Target, a DUF370 domain-containing protein from a Bacillota bacterium: MFLHLGGCVVVPLEEVVTIVQIGREASSPDTAAFLKAAEKEGLVMNIAPDQASSATVTTKGVYLSSISAATLSKRARDLAPLRGGPLGATGS

Starting nanobody: QVQLVESGGGLVQAGGSLRLSCAASGRTSSINYMGWFRQAPGKEREFVAAIRLSGGSTYYADSVKGRFTISRDNAKNTVYLQMNSLKPEDTAVYYCAADDSTIFGAGYAELYDYWGQGTQVTVSS

Computed backbone of the complex, before any changes:
Amino acid sequence: MFLHLGGCVVVPLEEVVTIVQIGREASSPDTAAFLKAAEKEGLVMNIAPDQASSATVTTKGVYLSSISAATLSKRARDLAPLRGGPLGATGS
Amino acid sequence: QVQLVESGGGLVQAGGSLRLSCAASGRTSSINYMGWFRQAPGKEREFVAAIRLSGGSTYYADSVKGRFTISRDNAKNTVYLQMNSLKPEDTAVYYCAADDSTIFGAGYAELYDYWGQGTQVTVSS
């Protein structure tokens, strides 16, 4: 199962930790600090320069996408097992 | 490695206007965001406004929306804060801040790497 992030970028759904909204209003200070630290370590792939709406945190890195956190969370839930899957439950 | 110098602070009557400037020097090519924070006596430093240096997207605290405008001069590595309709509660030391992250930290001062020394703004009633 792969989550499509836009720009021909996909990630294995099993690697997705959380999906958060960015760009309009700040996340919690801890979330913003984590994302900034990940960027300084070279772990952030920005596939939507100037237009990032969401951050998808995975076990291998962080992806910035123009697709909203709500949309990506819905996609992740729709890909999960029929029980409604836990992966989409915390996406923002 | 980046130095920020604020100017334009001063004393103004309520309802008046001021324009703050912040000039950046040093390794400015890596800076993605510049903005303003303020701190009144006995209060925590609070976010005022920020601008993305690429593309020019702007961000404002709710308390200043419609009264303050942040802008930049592309040629001089300088940002401005036009402050209109000033109120006594706008009285504070205003700090310029800069960040080299592509992730906007918004109102969280701890996420900005570079700071100026501050300029006092005093709004009399």
């Amino acid at each position: 199962m792969f989550l499509h992030l836009g720009g021909c970028v996909v990630v294995p759904l099993e690697e997705v930790v959380t999906i958060v909204q960015i760009g309009r209003e700040a996340s919690s200070p801890d979330t913003a600090a984590f994302l900034k630290a990940a960027e300084k370590e070279g772990l952030v792939m920005n596939i939507a320069p100037d237009q990032a709406s969401s951050a998808t945190v995975t076990t291998k890195g962080v992806y910035l996408s123009s697709i909203s956190a709500a949309t990506l969370s819905k996609r992740a839930r729709d890909l999960a097992p029929l029980r409604g899957g836990p992966l989409g439950a915390t996406g923002s | 490695q980046v130095q920020l110098v604020e100017s334009g602070g001063g004393l103004v009557q309520a309802g008046g206007s001021l324009r703050l400037s912040c000039a950046a020097s040093g390794r400015t090519s890596s800076i993605n965001y510049m903005g303003w924070f303020r701190q009144a006596p006995g209060k925590e430093r609070e976010f005022v406004a920020a601008i993305r240096l690429s593309g020019g997207s702007t961000y404002y605290a709710d308390s200043v929306k419609g009264r303050f405008t942040i802008s930049r001069d592309n040629a001089k590595n300088t940002v401005y804060l036009q402050m209109n309709s000033l109120k006594p509660e706008d009285t504070a030391v205003y700090y310029c801040a800069a960040d080299d992250s592509t992730i906007f930290g918004a109102g969280y001062a701890e996420l900005y790497d570079y700071w100026g020394q501050g300029t006092q703004v005093t709004v009399s009633s």

The target site includes a loop stretch from Ile22 to Ser28, a helical face bearing Pro29, Ala32, Ala33, Leu35, Lys36 and Glu39, strand residues Val44, Asn46 and Leu64, and loop residues Asp50 and Gln51. Numbering is sequential along each chain, including the nanobody.

All structures and binding changes here come from computer modelling, not measurement. Each step mutates the parent, the best nanobody so far, beginning with a sequence that has no reliably predicted pose.

## Step 1

What do I103K and L111E do? The variant underperforms the parent in silico. Both mutations trade hydrophobic CDR3 side chains for charged ones, but neither design docks convincingly, so contacts cannot explain the drop.

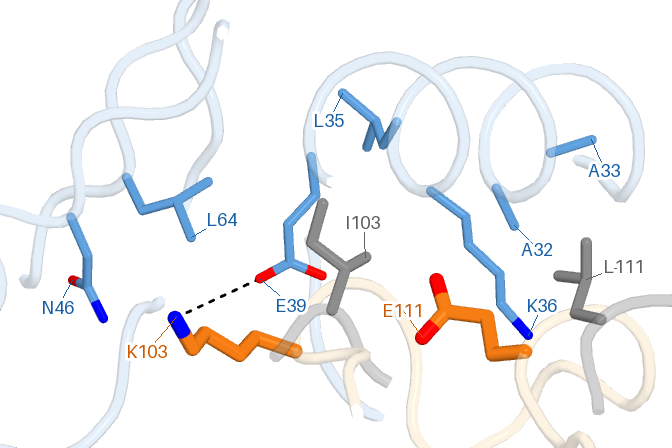
I103K and L111E with target Leu35, Lys36 and Glu39, showing old side chains in gray, new ones in orange and target residues in blue. Only one of the repeated predictions is pictured each time, with dashes for its possible hydrogen bonds; some don't hold up in repeat predictions, and the text doesn't count them.

## Step 2

How do T102P and D113W fare? They underperform in silico. Proline restricts the CDR3 backbone and tryptophan replaces a charge with bulk, but the pose remains too uncertain to interpret.

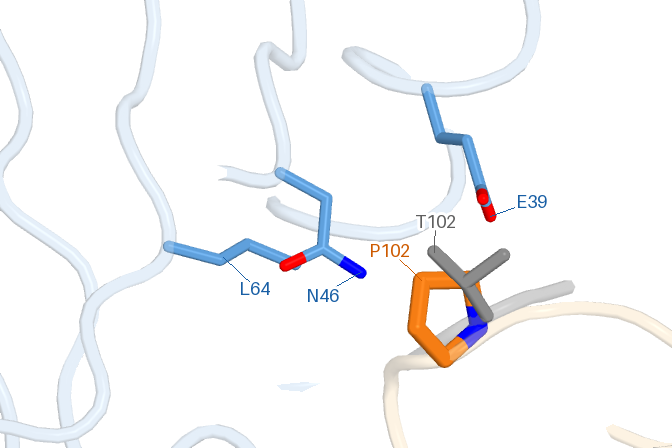
T102P with target Glu39, Asn46 and Leu64.

## Step 3

What follows from D99H and I103V? This pair underperforms in silico. CDR3 gives up an acid and shortens a hydrophobic side chain, with no dependable contacts to show why that matters.

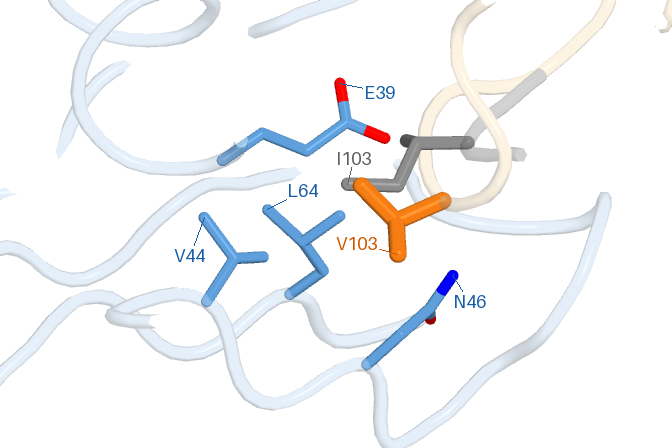
I103V with target Glu39, Val44 and Leu64, the old binder overlaid on the new pose.

## Step 4

What happens with D99S and D113I? In silico, the design underperforms. Two negative charges leave CDR3, and the binding mode stays unresolved.

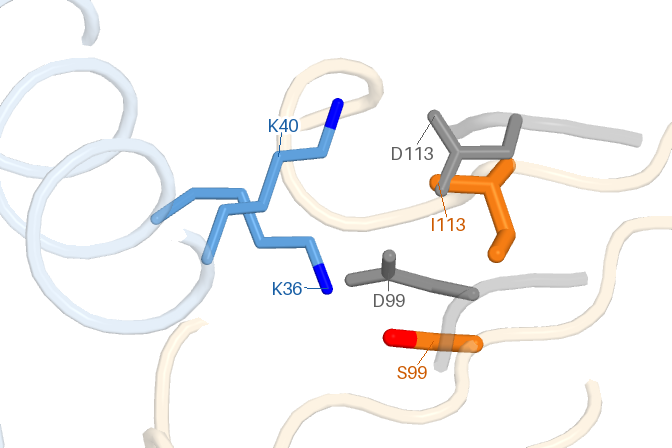
D113I and D99S with target Lys36 and Lys40.

## Step 5

How do S101H and I103H compare with the parent? They roughly match it in silico. Binder His103 hydrogen-bonds to target Glu39, which His101 only grazes. These contacts bring no clear advantage, so the starting sequence remains the parent.

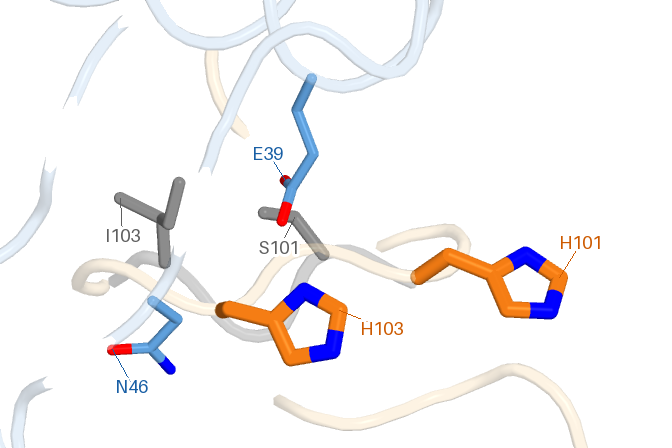
I103H and S101H with target Glu39 and Asn46, the old binder overlaid on the new pose.

## Step 6

What comes of T102I and F104P? The variant outperforms the parent by a wide margin in silico and replaces it.

Where the pose was uncertain, binder Ile102 now rests against target Asn46 and Leu64, and its backbone hydrogen-bonds to Glu39. Binder Pro104 only brushes target Gly23, Ala32 and Lys36. Isoleucine may supply a hydrophobic anchor while proline stiffens the loop, though their contributions cannot be separated.

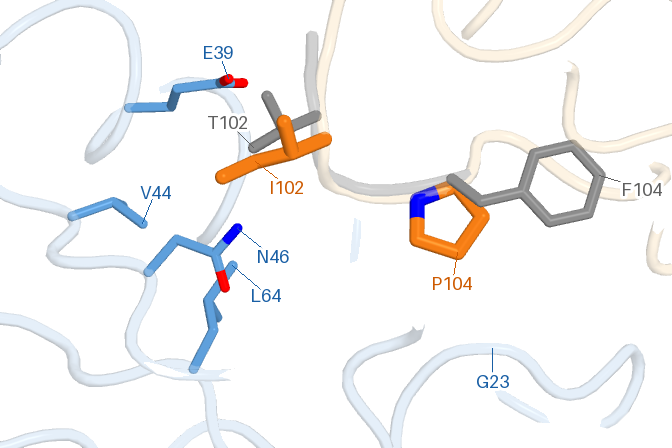
T102I and F104P with target Gly23, Glu39, Asn46 and Leu64.

## Step 7

What do D100E and G107S change? Together they outperform in silico, and both are carried forward.

Binder Gly107 had no stable contact, whereas Ser107 hydrogen-bonds to target Glu25 through both backbone and side chain. A small hydroxyl is a natural partner for a carboxylate. Binder position 100 makes no lasting contact with either acid. Binder Arg52 also gains a salt bridge to target Asp50, so the benefit may be spread across the interface.

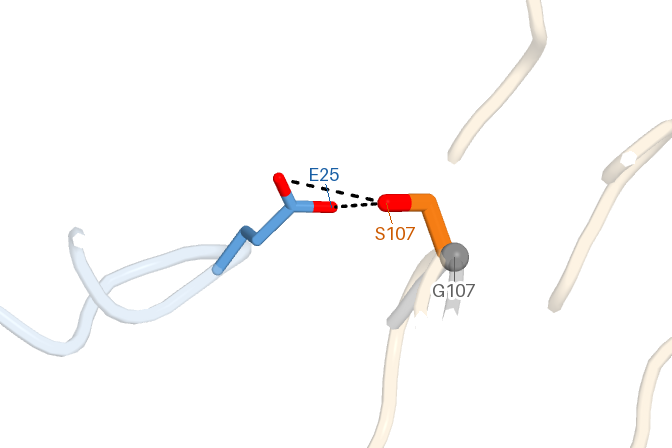
G107S with target Glu25.

## Step 8

What is the effect of G105A and A106G? The design outperforms in silico and becomes the parent.

The local contacts explain little. Binder Ala105 skims target Glu25 as well as the Lys36 that glycine skimmed, while Gly106 gives up alanine's packing on Glu25. Moving the flexible glycine may let the loop settle differently: binder Pro104 now packs against target Arg24, and binder Tyr108 exchanges a hydrogen bond to Glu25 for one to the Ser27 backbone. The gain comes despite binder Lys65 approaching the like-charged Arg24.

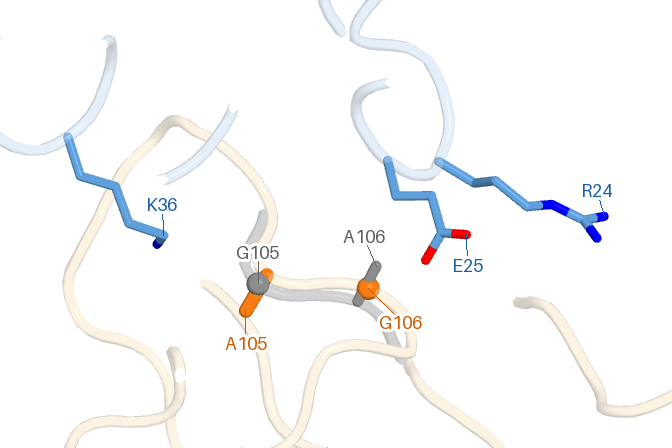
A106G and G105A with target Arg24, Glu25 and Lys36.

## Step 9

How does the parent respond to S101G and I103F? The variant underperforms heavily in silico.

Binder Ser101 hydrogen-bonded to target Lys36 and Glu39, and glycine keeps neither bond. Binder Phe103 still meets target Leu35 and Leu64 and reaches Ile22 and Ala55, but loses isoleucine's packing and backbone bond with Lys36. The salt bridge from binder Arg52 also goes. Extra hydrophobic contact apparently cannot offset these losses.

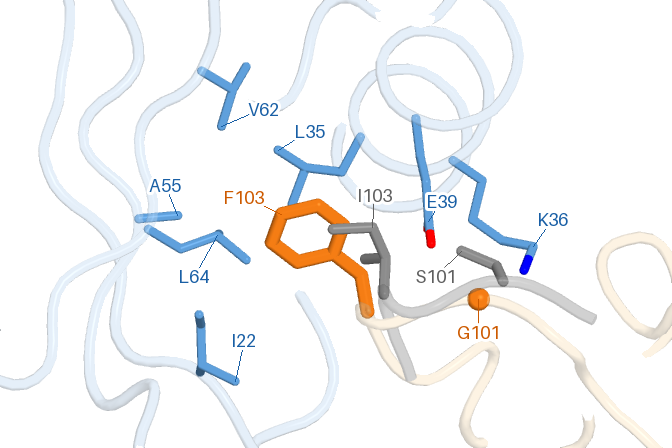
I103F and S101G with target Ile22, Leu35, Lys36, Glu39 and Leu64.

## Step 10

Where do I103V and S107D leave the design? It underperforms by a large margin in silico.

Binder Val103 keeps the packing against target Leu35, Lys36 and Leu64 but lacks the backbone bond to Lys36. Binder Asp107 loses serine's bonds to target Glu25, plausibly because the two acids repel. Either mutation could contribute.

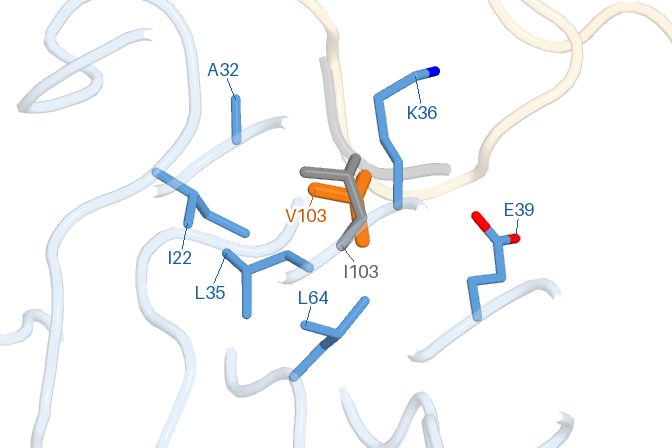
I103V with target Leu35, Lys36 and Leu64.

## Step 11

What results from I102T and G106D? In silico, the pair sharply underperforms.

Back to threonine, binder position 102 adds a hydrogen bond to target Glu39 but no longer packs against Asn46 and Leu64. Binder Asp106 lies against target Gly23, replacing glycine's light touch on Arg24 and Glu25. Lost hydrophobic packing is a likely cost, as is a less flexible, more acidic loop.

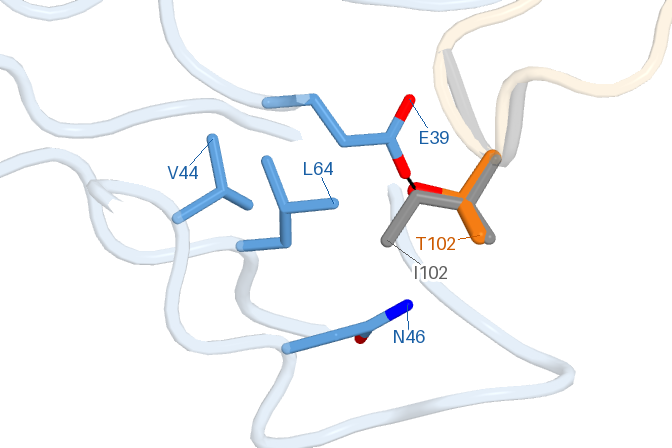
I102T with target Glu39, Asn46 and Leu64.

## Step 12

How do R52I and Y108Q perform? They greatly underperform in silico, and no reliable pose remains.

In the parent, binder Arg52 in CDR2 forms a salt bridge with target Asp50, bonds to its backbone and packs against Gln51. Binder Tyr108 lies on target Glu25, Ser28 and Pro29 and hydrogen-bonds to the backbone from Ala26 to Ser28. Isoleucine lacks the charge and glutamine the ring, so two probable anchors go together.

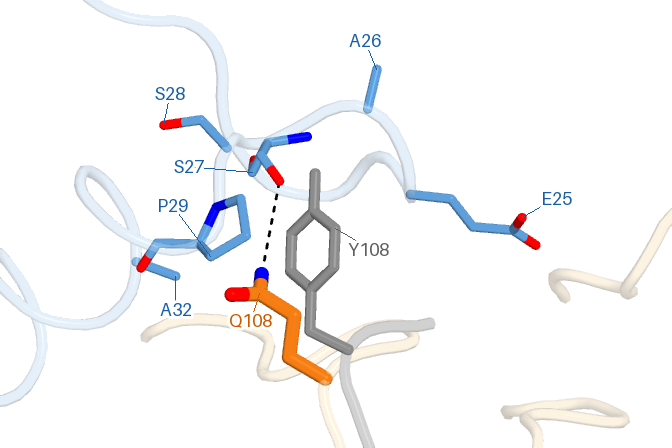
Y108Q with target Glu25 through Pro29.

## Step 13

What about E110D and L111I? These underperform in silico.

The shorter binder Asp110 loses a faint contact with target Pro29. Binder Ile111 still covers target Ala32 and Ala33, but swaps leucine's packing on Lys36 for a backbone hydrogen bond. Although binder Asp113 gains a salt bridge to Lys36, Ser101 and Ile103 lose their bonds to it, suggesting that the original arrangement around this lysine is preferable.

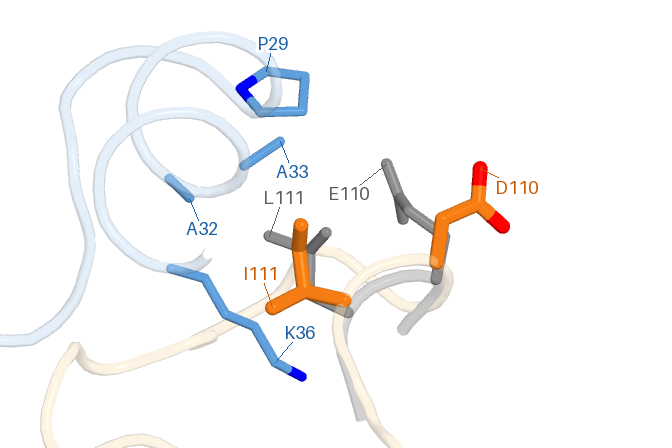
L111I and E110D with target Pro29, Ala32, Ala33 and Lys36.

## Step 14

What happens on introducing P104F and A105G? The design underperforms severely in silico.

Both restore starting residues. Binder Phe104 packs against target Glu25 as well as proline's partner Arg24, while Gly105 grazes only Lys36. Binder Ser101 loses its bond to target Lys36, and Ser107 its backbone bond to Glu25. A looser loop may be responsible.

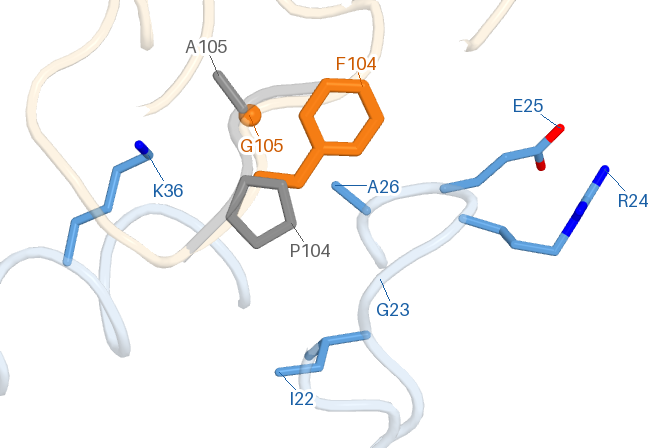
P104F and A105G with target Arg24, Glu25 and Lys36.

## Step 15

How do P104L and G106S turn out? In silico they underperform badly.

The pose shifts. Binder Leu104 leaves target Arg24 for Val20, Ala26 and Leu35, and Ser106 holds no steady contact. Binder Arg52 and Ser57 lose their salt bridge and hydrogen bond to target Asp50 and Gln51, respectively. Proline and glycine may set a loop shape that lets CDR2 and CDR3 engage together.

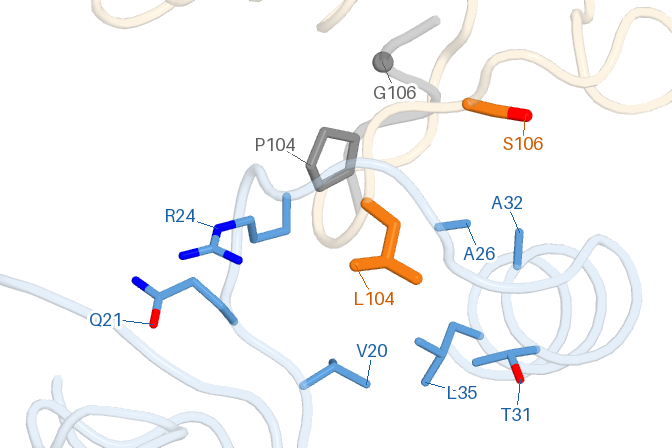
P104L and G106S with target Val20, Arg24, Ala26 and Leu35.

## Step 16

What do Y59G and Y108V bring? The variant underperforms the parent substantially in silico.

Binder Tyr59 in CDR2 packed against target Arg24, a contact glycine cannot supply. Binder Val108 retains only target Pro29, losing tyrosine's wider packing and its bonds to the target backbone. Both rings probably help hold this target loop.

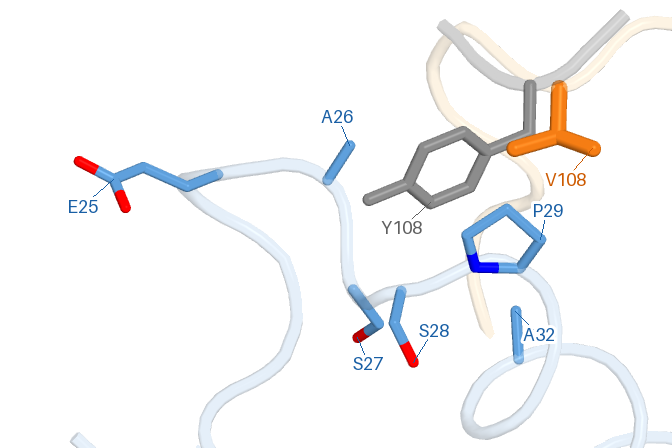
Y108V with target Glu25 through Pro29.

## Step 17

What is the outcome of S101H and I103W? The pair underperforms steeply in silico.

Binder Ser101 and Ile103 both held target Lys36, with Ile103 also fitting against Leu35 and Leu64. With histidine and tryptophan, no trustworthy pose emerges. Crowding is plausible, but there are no contacts to confirm it.

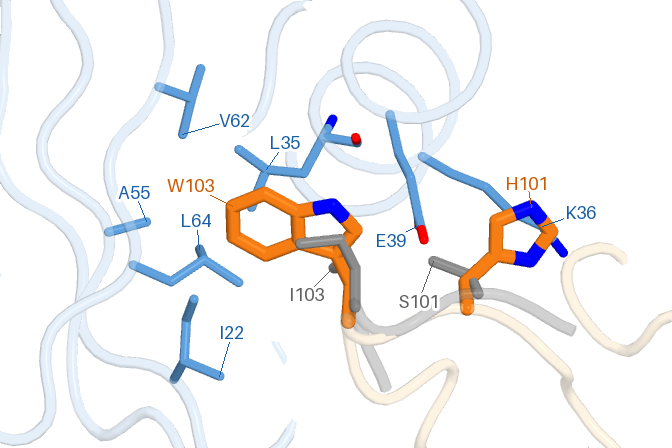
I103W and S101H with target Leu35, Lys36, Glu39 and Leu64.

## The overall best

The step 8 design, carrying D100E, T102I, F104P, G105A, A106G and G107S, far outperforms the start in silico and has a confidently predicted interface.

Its sequence: QVQLVESGGGLVQAGGSLRLSCAASGRTSSINYMGWFRQAPGKEREFVAAIRLSGGSTYYADSVKGRFTISRDNAKNTVYLQMNSLKPEDTAVYYCAADESIIPAGSYAELYDYWGQGTQVTVSS

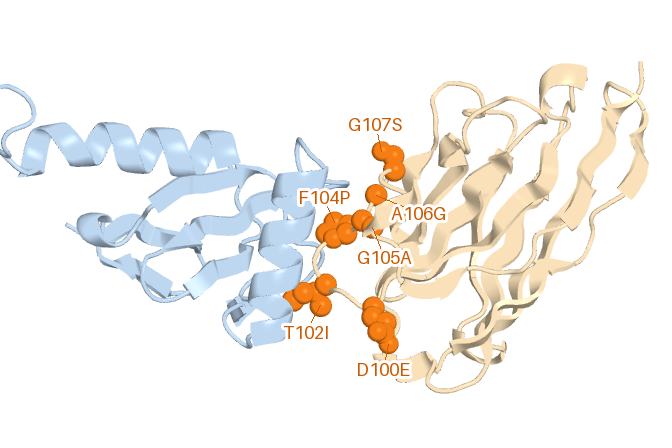
The final complex, with the target pale blue, the binder pale orange and side chains differing from the start as orange spheres.

## What this target wants

Because mutations came in pairs, individual preferences are inferences. The predictions favor branched hydrophobic side chains at binder positions 102, 103 and 111: isoleucine against target Asn46 and Leu64, isoleucine against Leu35, Lys36 and Leu64, and leucine over Ala32, Ala33 and Lys36. Small hydroxyls suit the nearby charges, with binder Ser101 bonding to target Lys36 and Glu39, and binder Ser107 to Glu25. Binder Asp99 adds a salt bridge to Lys36.

They also favor binder Pro104, Ala105 and Gly106, probably for loop shape, and Tyr108 along the target's Glu25 to Pro29 stretch. In CDR2, Arg52 pairs with target Asp50, Ser57 bonds to Gln51 and Tyr59 lies on Arg24.

On this interface, the predictions argue against aromatic bulk at binder position 103, acids at 106 or 107, replacing Pro104, and removing Arg52 or the tyrosine rings at 59 and 108.